# Minibinder variants against an HTH marR-type domain-containing protein

Target sequence: MSVEDRFSAALHNTARMWRLALDRRLRDLGVSQAGWVSIAYIAKTQGPLSQGELANLVQVEAATMVSTIDRLEKAGLVLRVASESDRRVKHVVLTPAGEVLYGKVRARADEMRRDILGHIEPEKLAMTADILENIQALIETP

Starting binder: HKKSVSTLIVMALFQERHMFQNGDSSDASKDRLESLLNQLEERMKEVGDKDPAKKKALNDMKAFLKALRQ

Predicted starting complex, target first:
């Protein structure tokens, strides 16, 4: 097996296992994986996100995003607001309760990063991050 | 030329997010949030917006501001 094959497999497996590990640490917060992923994107985005933009970021079908947002809204974590320019477009914003929940998500993600990455020499971790960013840039080049 | 409830609540929520995430309790930030909350509450009364979710968000932001002033 080539080093390229080994690297590609490790990248895929690590990303999948990372998401699952984080979801397990967040389970007691009462939101699904789609829920906390959606909250994270909304919290990190400057300005309101449309439901369509959020569905694309989360990589789910429009109907799945509507269902996820319905559950988050019922839980008091988000609000749907009409776009100023087009009332048919709904934007999604976090409520104060949603911001508090995101703070807990962020704290648990920080803990998981320390628990796992704390076992890696800082110079090696920095080099790995640099390599991954370089790969990302090469992928984005037309 | 008055801002809509939707615009005011987004502006208020984003001001509160900034203050909450960064631990910003400066007088300028508190005054800015207070001004937005007053405008939001007035506009909701004016247009008859009684949405319980918006009222809860408004009240939660008021409580946040009150806590910062103590």

All structures and binding effects described here were computed, not measured.

## R17L

Predicted affinity fell sharply with R17L. In helix 1 of the starting binder, Arg17 hydrogen-bonded to the target backbone at Ile42, Ala43 and Thr45, rested against Ala43 and Glu99, and formed a salt bridge with Glu99. Leucine cannot make those polar contacts, which probably explains why the candidate had no reliable binding pose.

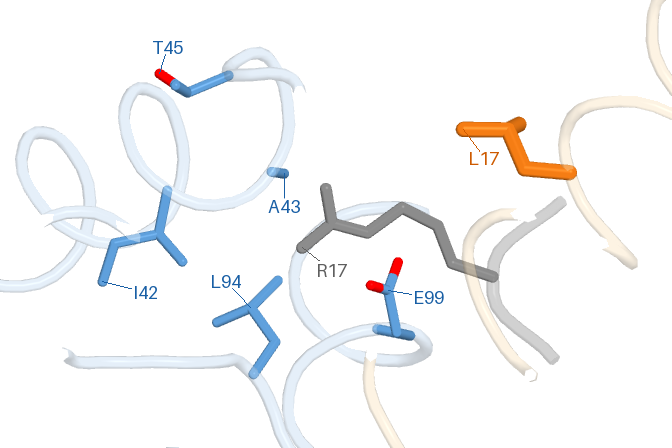
R17L overlaid on the parent's pose, with the old side chain gray, the new one orange, and target residues including Ala43 and Glu99 blue. These views use one predicted model apiece and draw its polar contacts as dashes; the discussion ignores those that don't recur across predictions.

## D60I

D60I, in helix 3, also caused a large fall in predicted affinity. The parent's Asp60 lay against target Pro96, whereas the isoleucine candidate could not be placed with confidence. A β-branched, nonpolar side chain may have fitted poorly here, though that contact alone does not explain the loss.

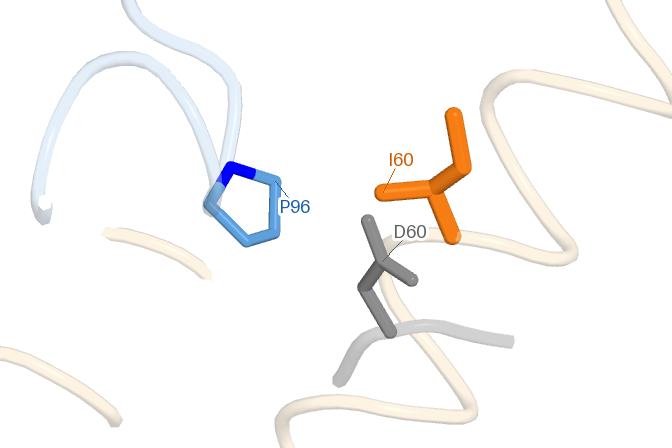
D60I laid onto the parent's pose beside target Pro96.

## F20A

With F20A, predicted affinity fell far below the parent's. Phe20 in helix 1 had covered target Glu99 and Val100, and cutting it to a methyl group left the complex uncertain. The starting binder seemed to depend on that packing.

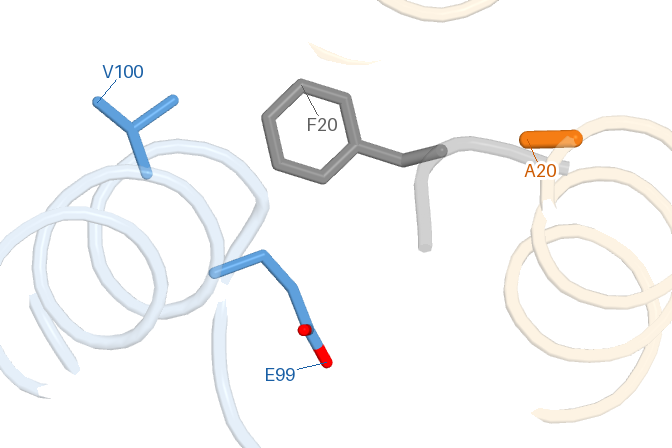
F20A on the parent's pose, with target Glu99 and Val100.

## T7R

T7R sent predicted affinity steeply down. Thr7, early in helix 1, had touched and hydrogen-bonded to Glu84 in a target loop. Despite arginine's complementary charge, no dependable pose emerged, perhaps because it was too long for the spacing that threonine bridged.

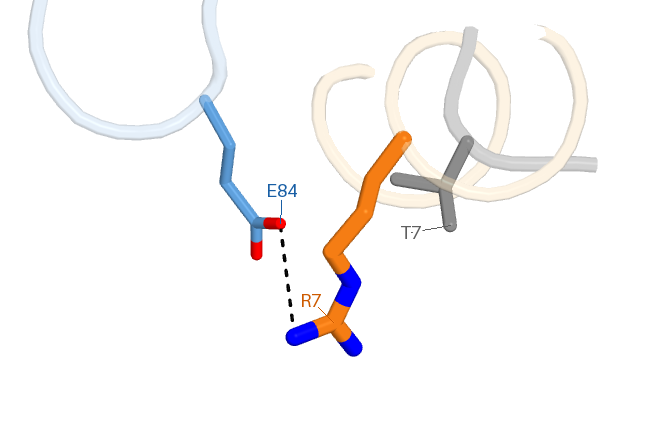
T7R beside target Glu84.

## M61W

The M61W candidate showed a large fall in predicted affinity. Met61 in helix 3 had only grazed target Pro96, so lost contacts say little about why the binder's placement became doubtful. The bulky indole may have crowded the interface or the binder's own helices.

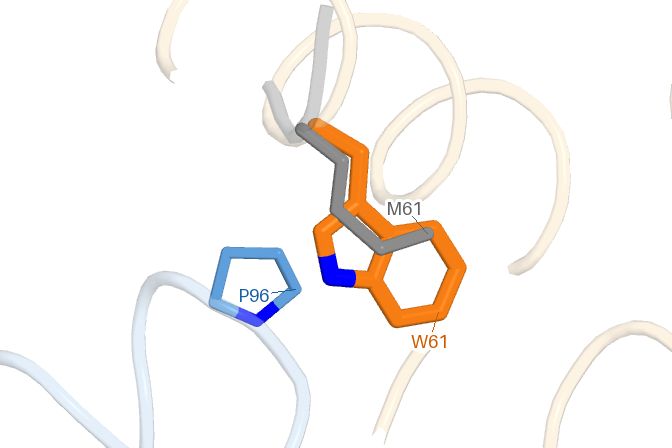
M61W near target Pro96.

## R17M

Predicted affinity fell heavily with R17M. Methionine resembles arginine's flexible stem but lacks the guanidinium group that engaged the target's backbone and Glu99. No convincing complex was modelled, suggesting that a long side chain alone was insufficient.

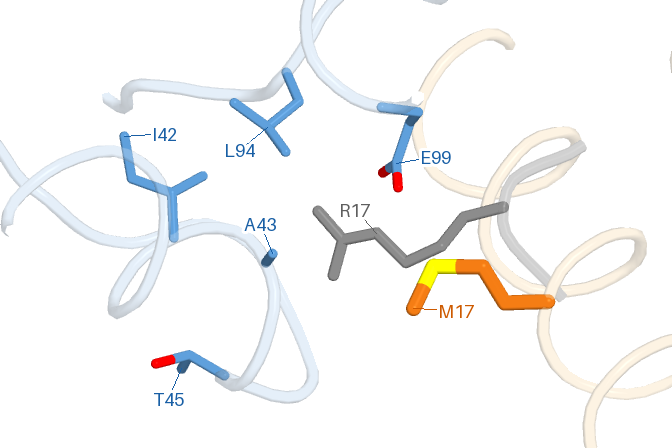
R17M on the parent's pose, facing target Ile42, Ala43, Thr45 and Glu99.

## R17D

R17D likewise brought a steep fall in predicted affinity, with no trustworthy pose. Aspartate cannot replace arginine as a hydrogen-bond donor to the target backbone, and its negative charge would be expected to repel target Glu99.

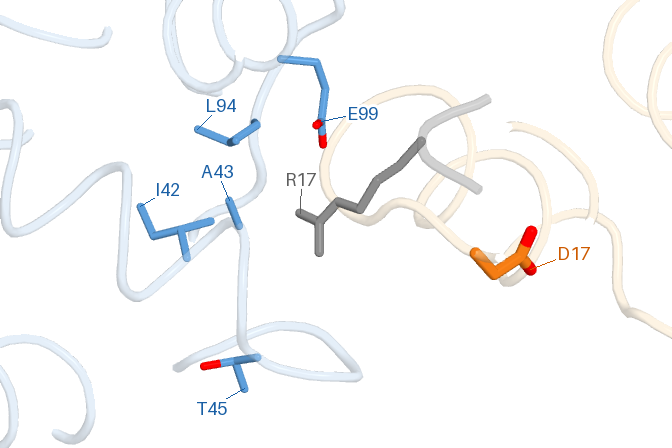
R17D superimposed on the parent near target Ile42, Ala43, Thr45 and Glu99.

## S6Y

A large fall in predicted affinity followed S6Y. Ser6 in helix 1 had brushed Val81 and Ala82 on a target strand, while the tyrosine candidate had no well-defined placement. There may have been too little room for a ring beside that strand.

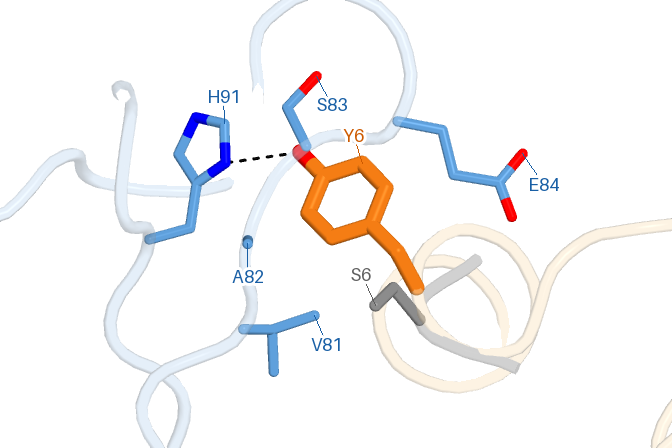
S6Y with target Val81, Ala82, Ser83, Glu84 and His91.

## A57G

Predicted affinity fell a long way with A57G, and the pose became unreliable. Ala57 in helix 3 had made only marginal contact with target Leu79 and Pro96. Glycine favors helices much less than alanine does, so a loosened helix is a plausible cause.

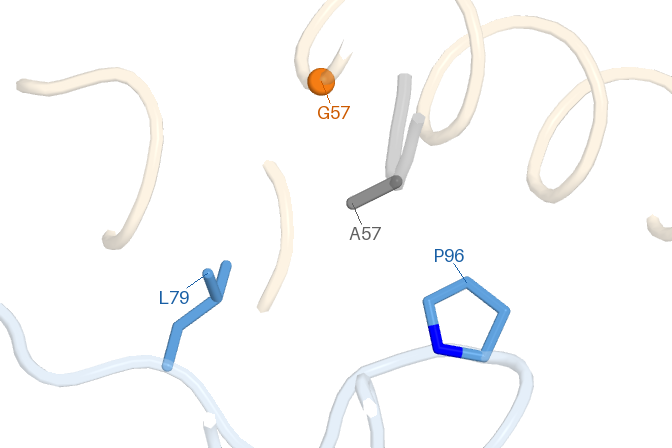
A57G overlaid on the parent beside target Leu79 and Pro96.

## F20H

F20H made predicted affinity fall sharply. Histidine retained a ring where Phe20 had met target Glu99 and Val100, yet gave no credible complex. Being smaller and more polar, it may not have supplied the packing this parent needed.

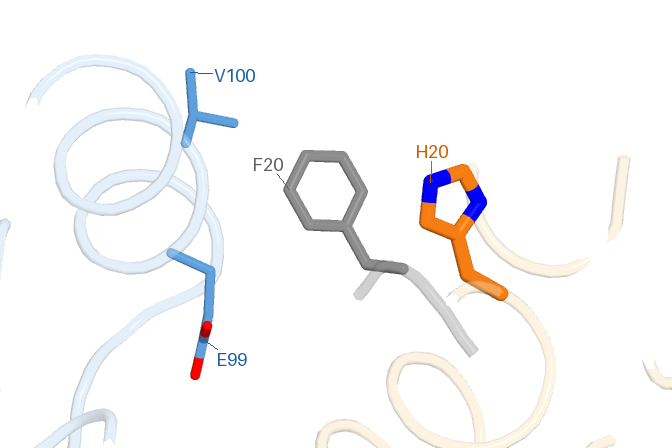
F20H laid onto the parent's pose by target Glu99 and Val100.

## L13I

With L13I, predicted affinity fell, though less severely. Leu13, midway along helix 1, had nestled against target Val93, Thr95 and Pro96, whereas isoleucine only skimmed Leu79, Val93 and Leu94. Because the side chains are hydrophobic isomers, shape probably mattered, with branching nearer the backbone filling this patch less well.

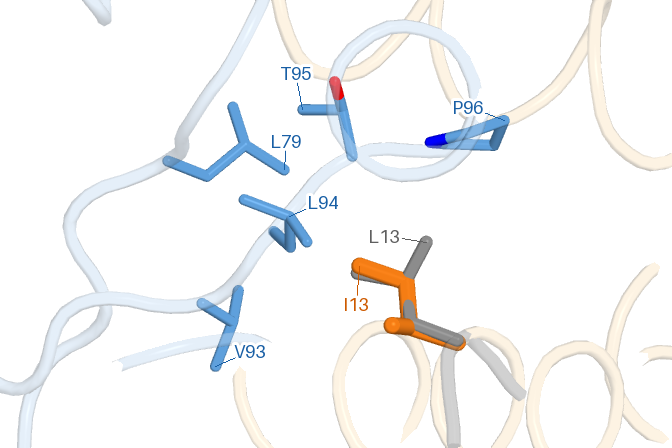
L13I among target Leu79, Val93, Leu94, Thr95 and Pro96.

## Q21R

Predicted affinity rose with Q21R, and this candidate replaced the starting binder as the parent. Gln21 in helix 1 had scarcely reached target Ala43 and Glu99. Arginine hydrogen-bonded to the Ala43 backbone and lay against Glu99, forming a salt bridge, so its reach and charge probably both helped. Binder Phe14 also gained contact with target Gln46.

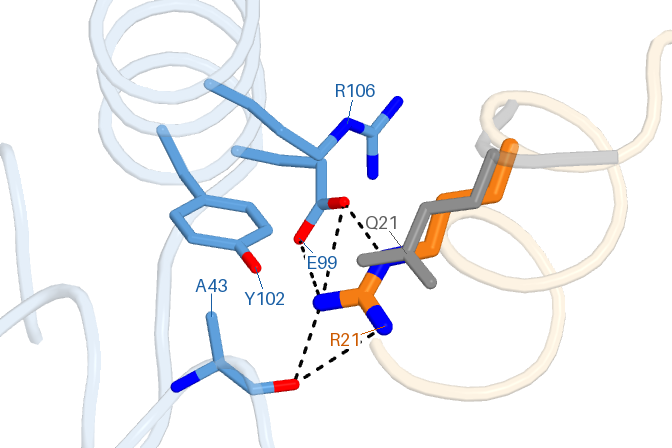
Q21R with target Ala43, Glu99, Tyr102 and Arg106.

## R17M on the Q21R parent

Repeated on the new parent, R17M again produced a large fall in predicted affinity. Here Arg17 had leaned on target Ala43 and bonded to the backbone of Ala43 and Thr45, without a Glu99 salt bridge. Methionine still left the pose uncertain, suggesting that the backbone bonds mattered in themselves and that binder Arg21 could not compensate.

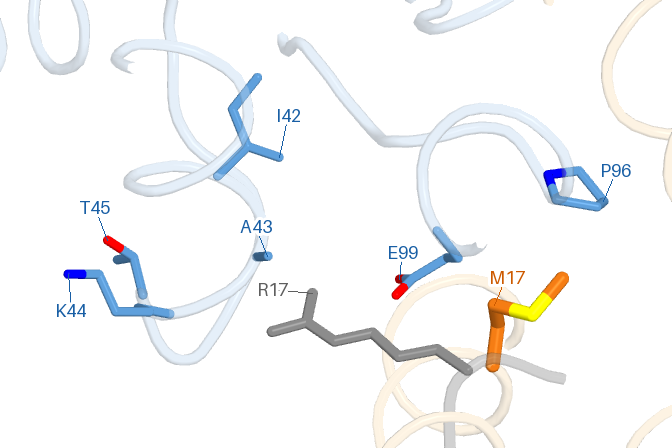
R17M near target Ile42, Ala43, Thr45 and Glu99.

## S6D

S6D raised predicted affinity and was carried forward alongside Q21R. Where serine had made only glancing contact, aspartate packed against target Val81 and hydrogen-bonded to the Ala82 backbone. A short carboxylate is well suited to accepting a bond from a strand's exposed amide, and this apparently outweighed losing the hydrogen bond between binder Thr7 and target Glu84.

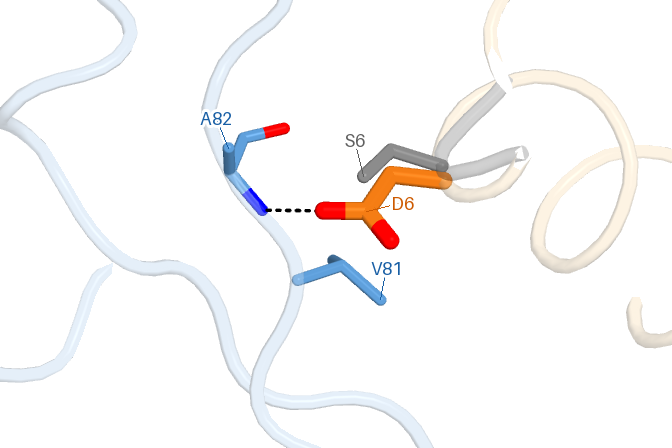
S6D beside target Val81 and Ala82.

## D6L

Predicted affinity fell steeply with D6L, leaving no secure pose. Leucine might pack against target Val81, but its side chain cannot replace the hydrogen bond to Ala82. Together with S6Y, this pointed to a preference for short, polar residues here.

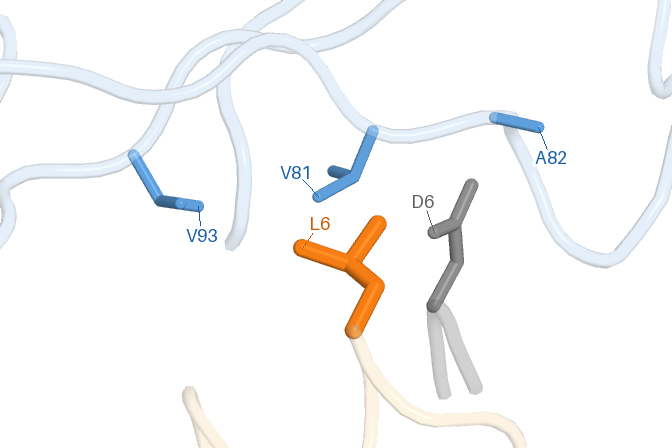
D6L on the parent's pose, with target Val81, Ala82 and Val93.

## F20Q

F20Q left predicted affinity about level and was not kept. Phe20 had contacted target Glu99 in this parent, while glutamine found no lasting partner. The contrast with F20A and F20H may mean that binder Asp6 and Arg21 had made the ring dispensable, but both the parent and the replacement differed, so the cause remained open.

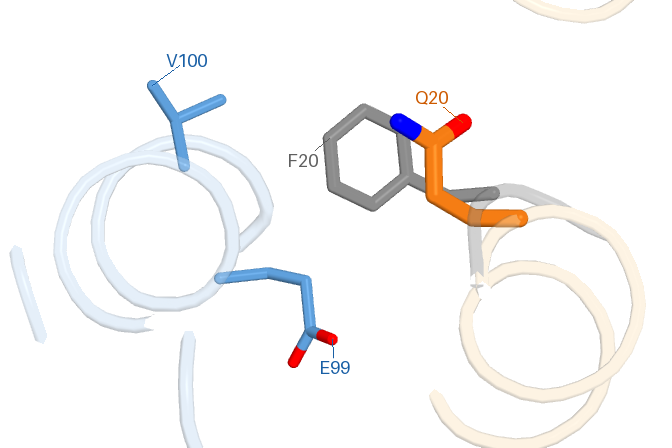
F20Q near target Glu99 and Val100.

## D27Q

Predicted affinity hardly moved with D27Q, and the parent stayed. Neither residue at this helix 2 position made sustained contact with the target. Binder Glu16 lost its packing against target Pro96, at no evident cost.

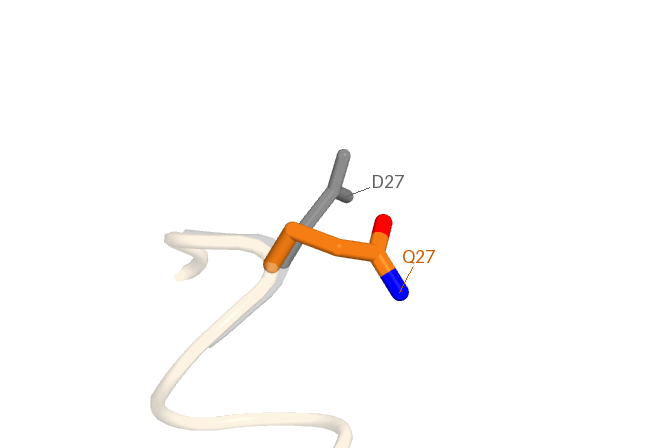
D27Q, with no target residue close enough to draw.

## E16F

E16F brought a rise in predicted affinity and joined the parent. Glu16 in helix 1 had rested on target Pro96, whereas phenylalanine spanned both Pro96 and Glu99. Aromatic rings pack well against proline, and removing a negative charge near Glu99 may also have helped. Binder Arg17 regained its backbone bond to target Ile42, and binder Arg21 settled against target Ala43, although it also approached the target's similarly charged Arg106.

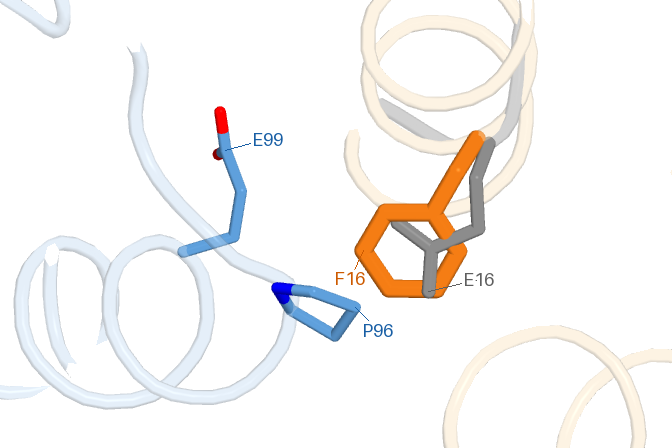
E16F with target Pro96 and Glu99.

## F14D

With F14D, predicted affinity held roughly steady, and the change was not adopted. Phe14 in helix 1 had covered the target loop at Gln46, Gly47 and Pro48, while aspartate made no persistent contact. Binder Val10 and Leu13 also lost their packing against target Pro48 and Val93, respectively, and binder Arg17 lost its bond to target Ile42. The contacts do not explain why these losses cost so little.

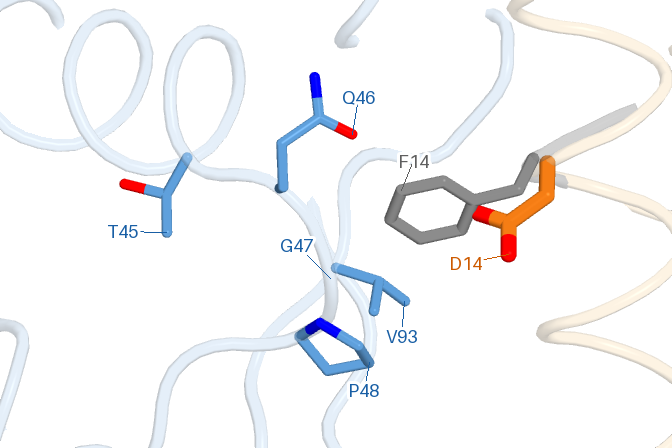
F14D beside target Gln46, Gly47, Pro48 and Val93.

## S6D/E16F/Q21R

The best candidate overall carried S6D/E16F/Q21R. Its predicted affinity was far above the starting binder's, and its interface was modelled with confidence.

Final binder: HKKSVDTLIVMALFQFRHMFRNGDSSDASKDRLESLLNQLEERMKEVGDKDPAKKKALNDMKAFLKALRQ

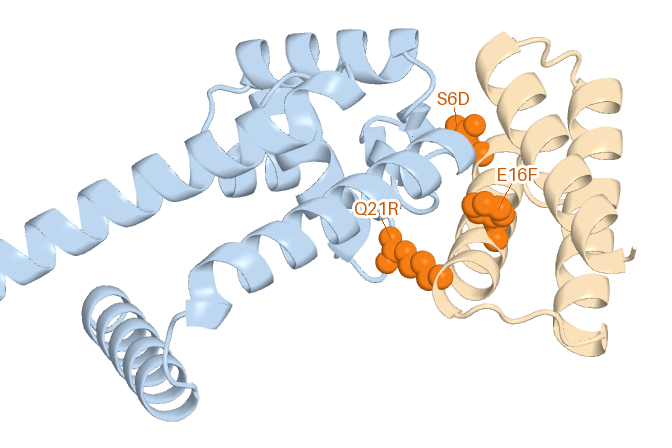
The final complex, with the target pale blue, the binder pale orange and the S6D/E16F/Q21R side chains as orange spheres.

## What this target wants from a binder

The predictions favored an interface carried by binder helix 1, with polar anchors on either side of a hydrophobic middle. At one end, they favored arginines at 17 and 21, able to reach the target backbone around Ala43 and pair with Glu99. At the other, they favored a short hydrogen-bond acceptor, Asp6, facing the backbone of target Ala82.

Between these anchors, leucine was preferred to isoleucine at binder position 13, and phenylalanine to glutamate at 16, both against target Pro96. Binder Ile9 and Val10 added packing against target Leu79 and Val81 but were never varied. Binder Phe14 and Phe20 each tolerated a polar replacement in a later parent, although both changes to Phe20 in the starting binder were costly.

The predictions disfavored every tested replacement of binder Arg17, larger hydrophobic or aromatic residues at 6, and arginine at 7. They also favored leaving Ala57, Asp60 and Met61 in binder helix 3 alone: despite modest contact with the target, the change tried at each sharply lowered the starting binder's predicted affinity.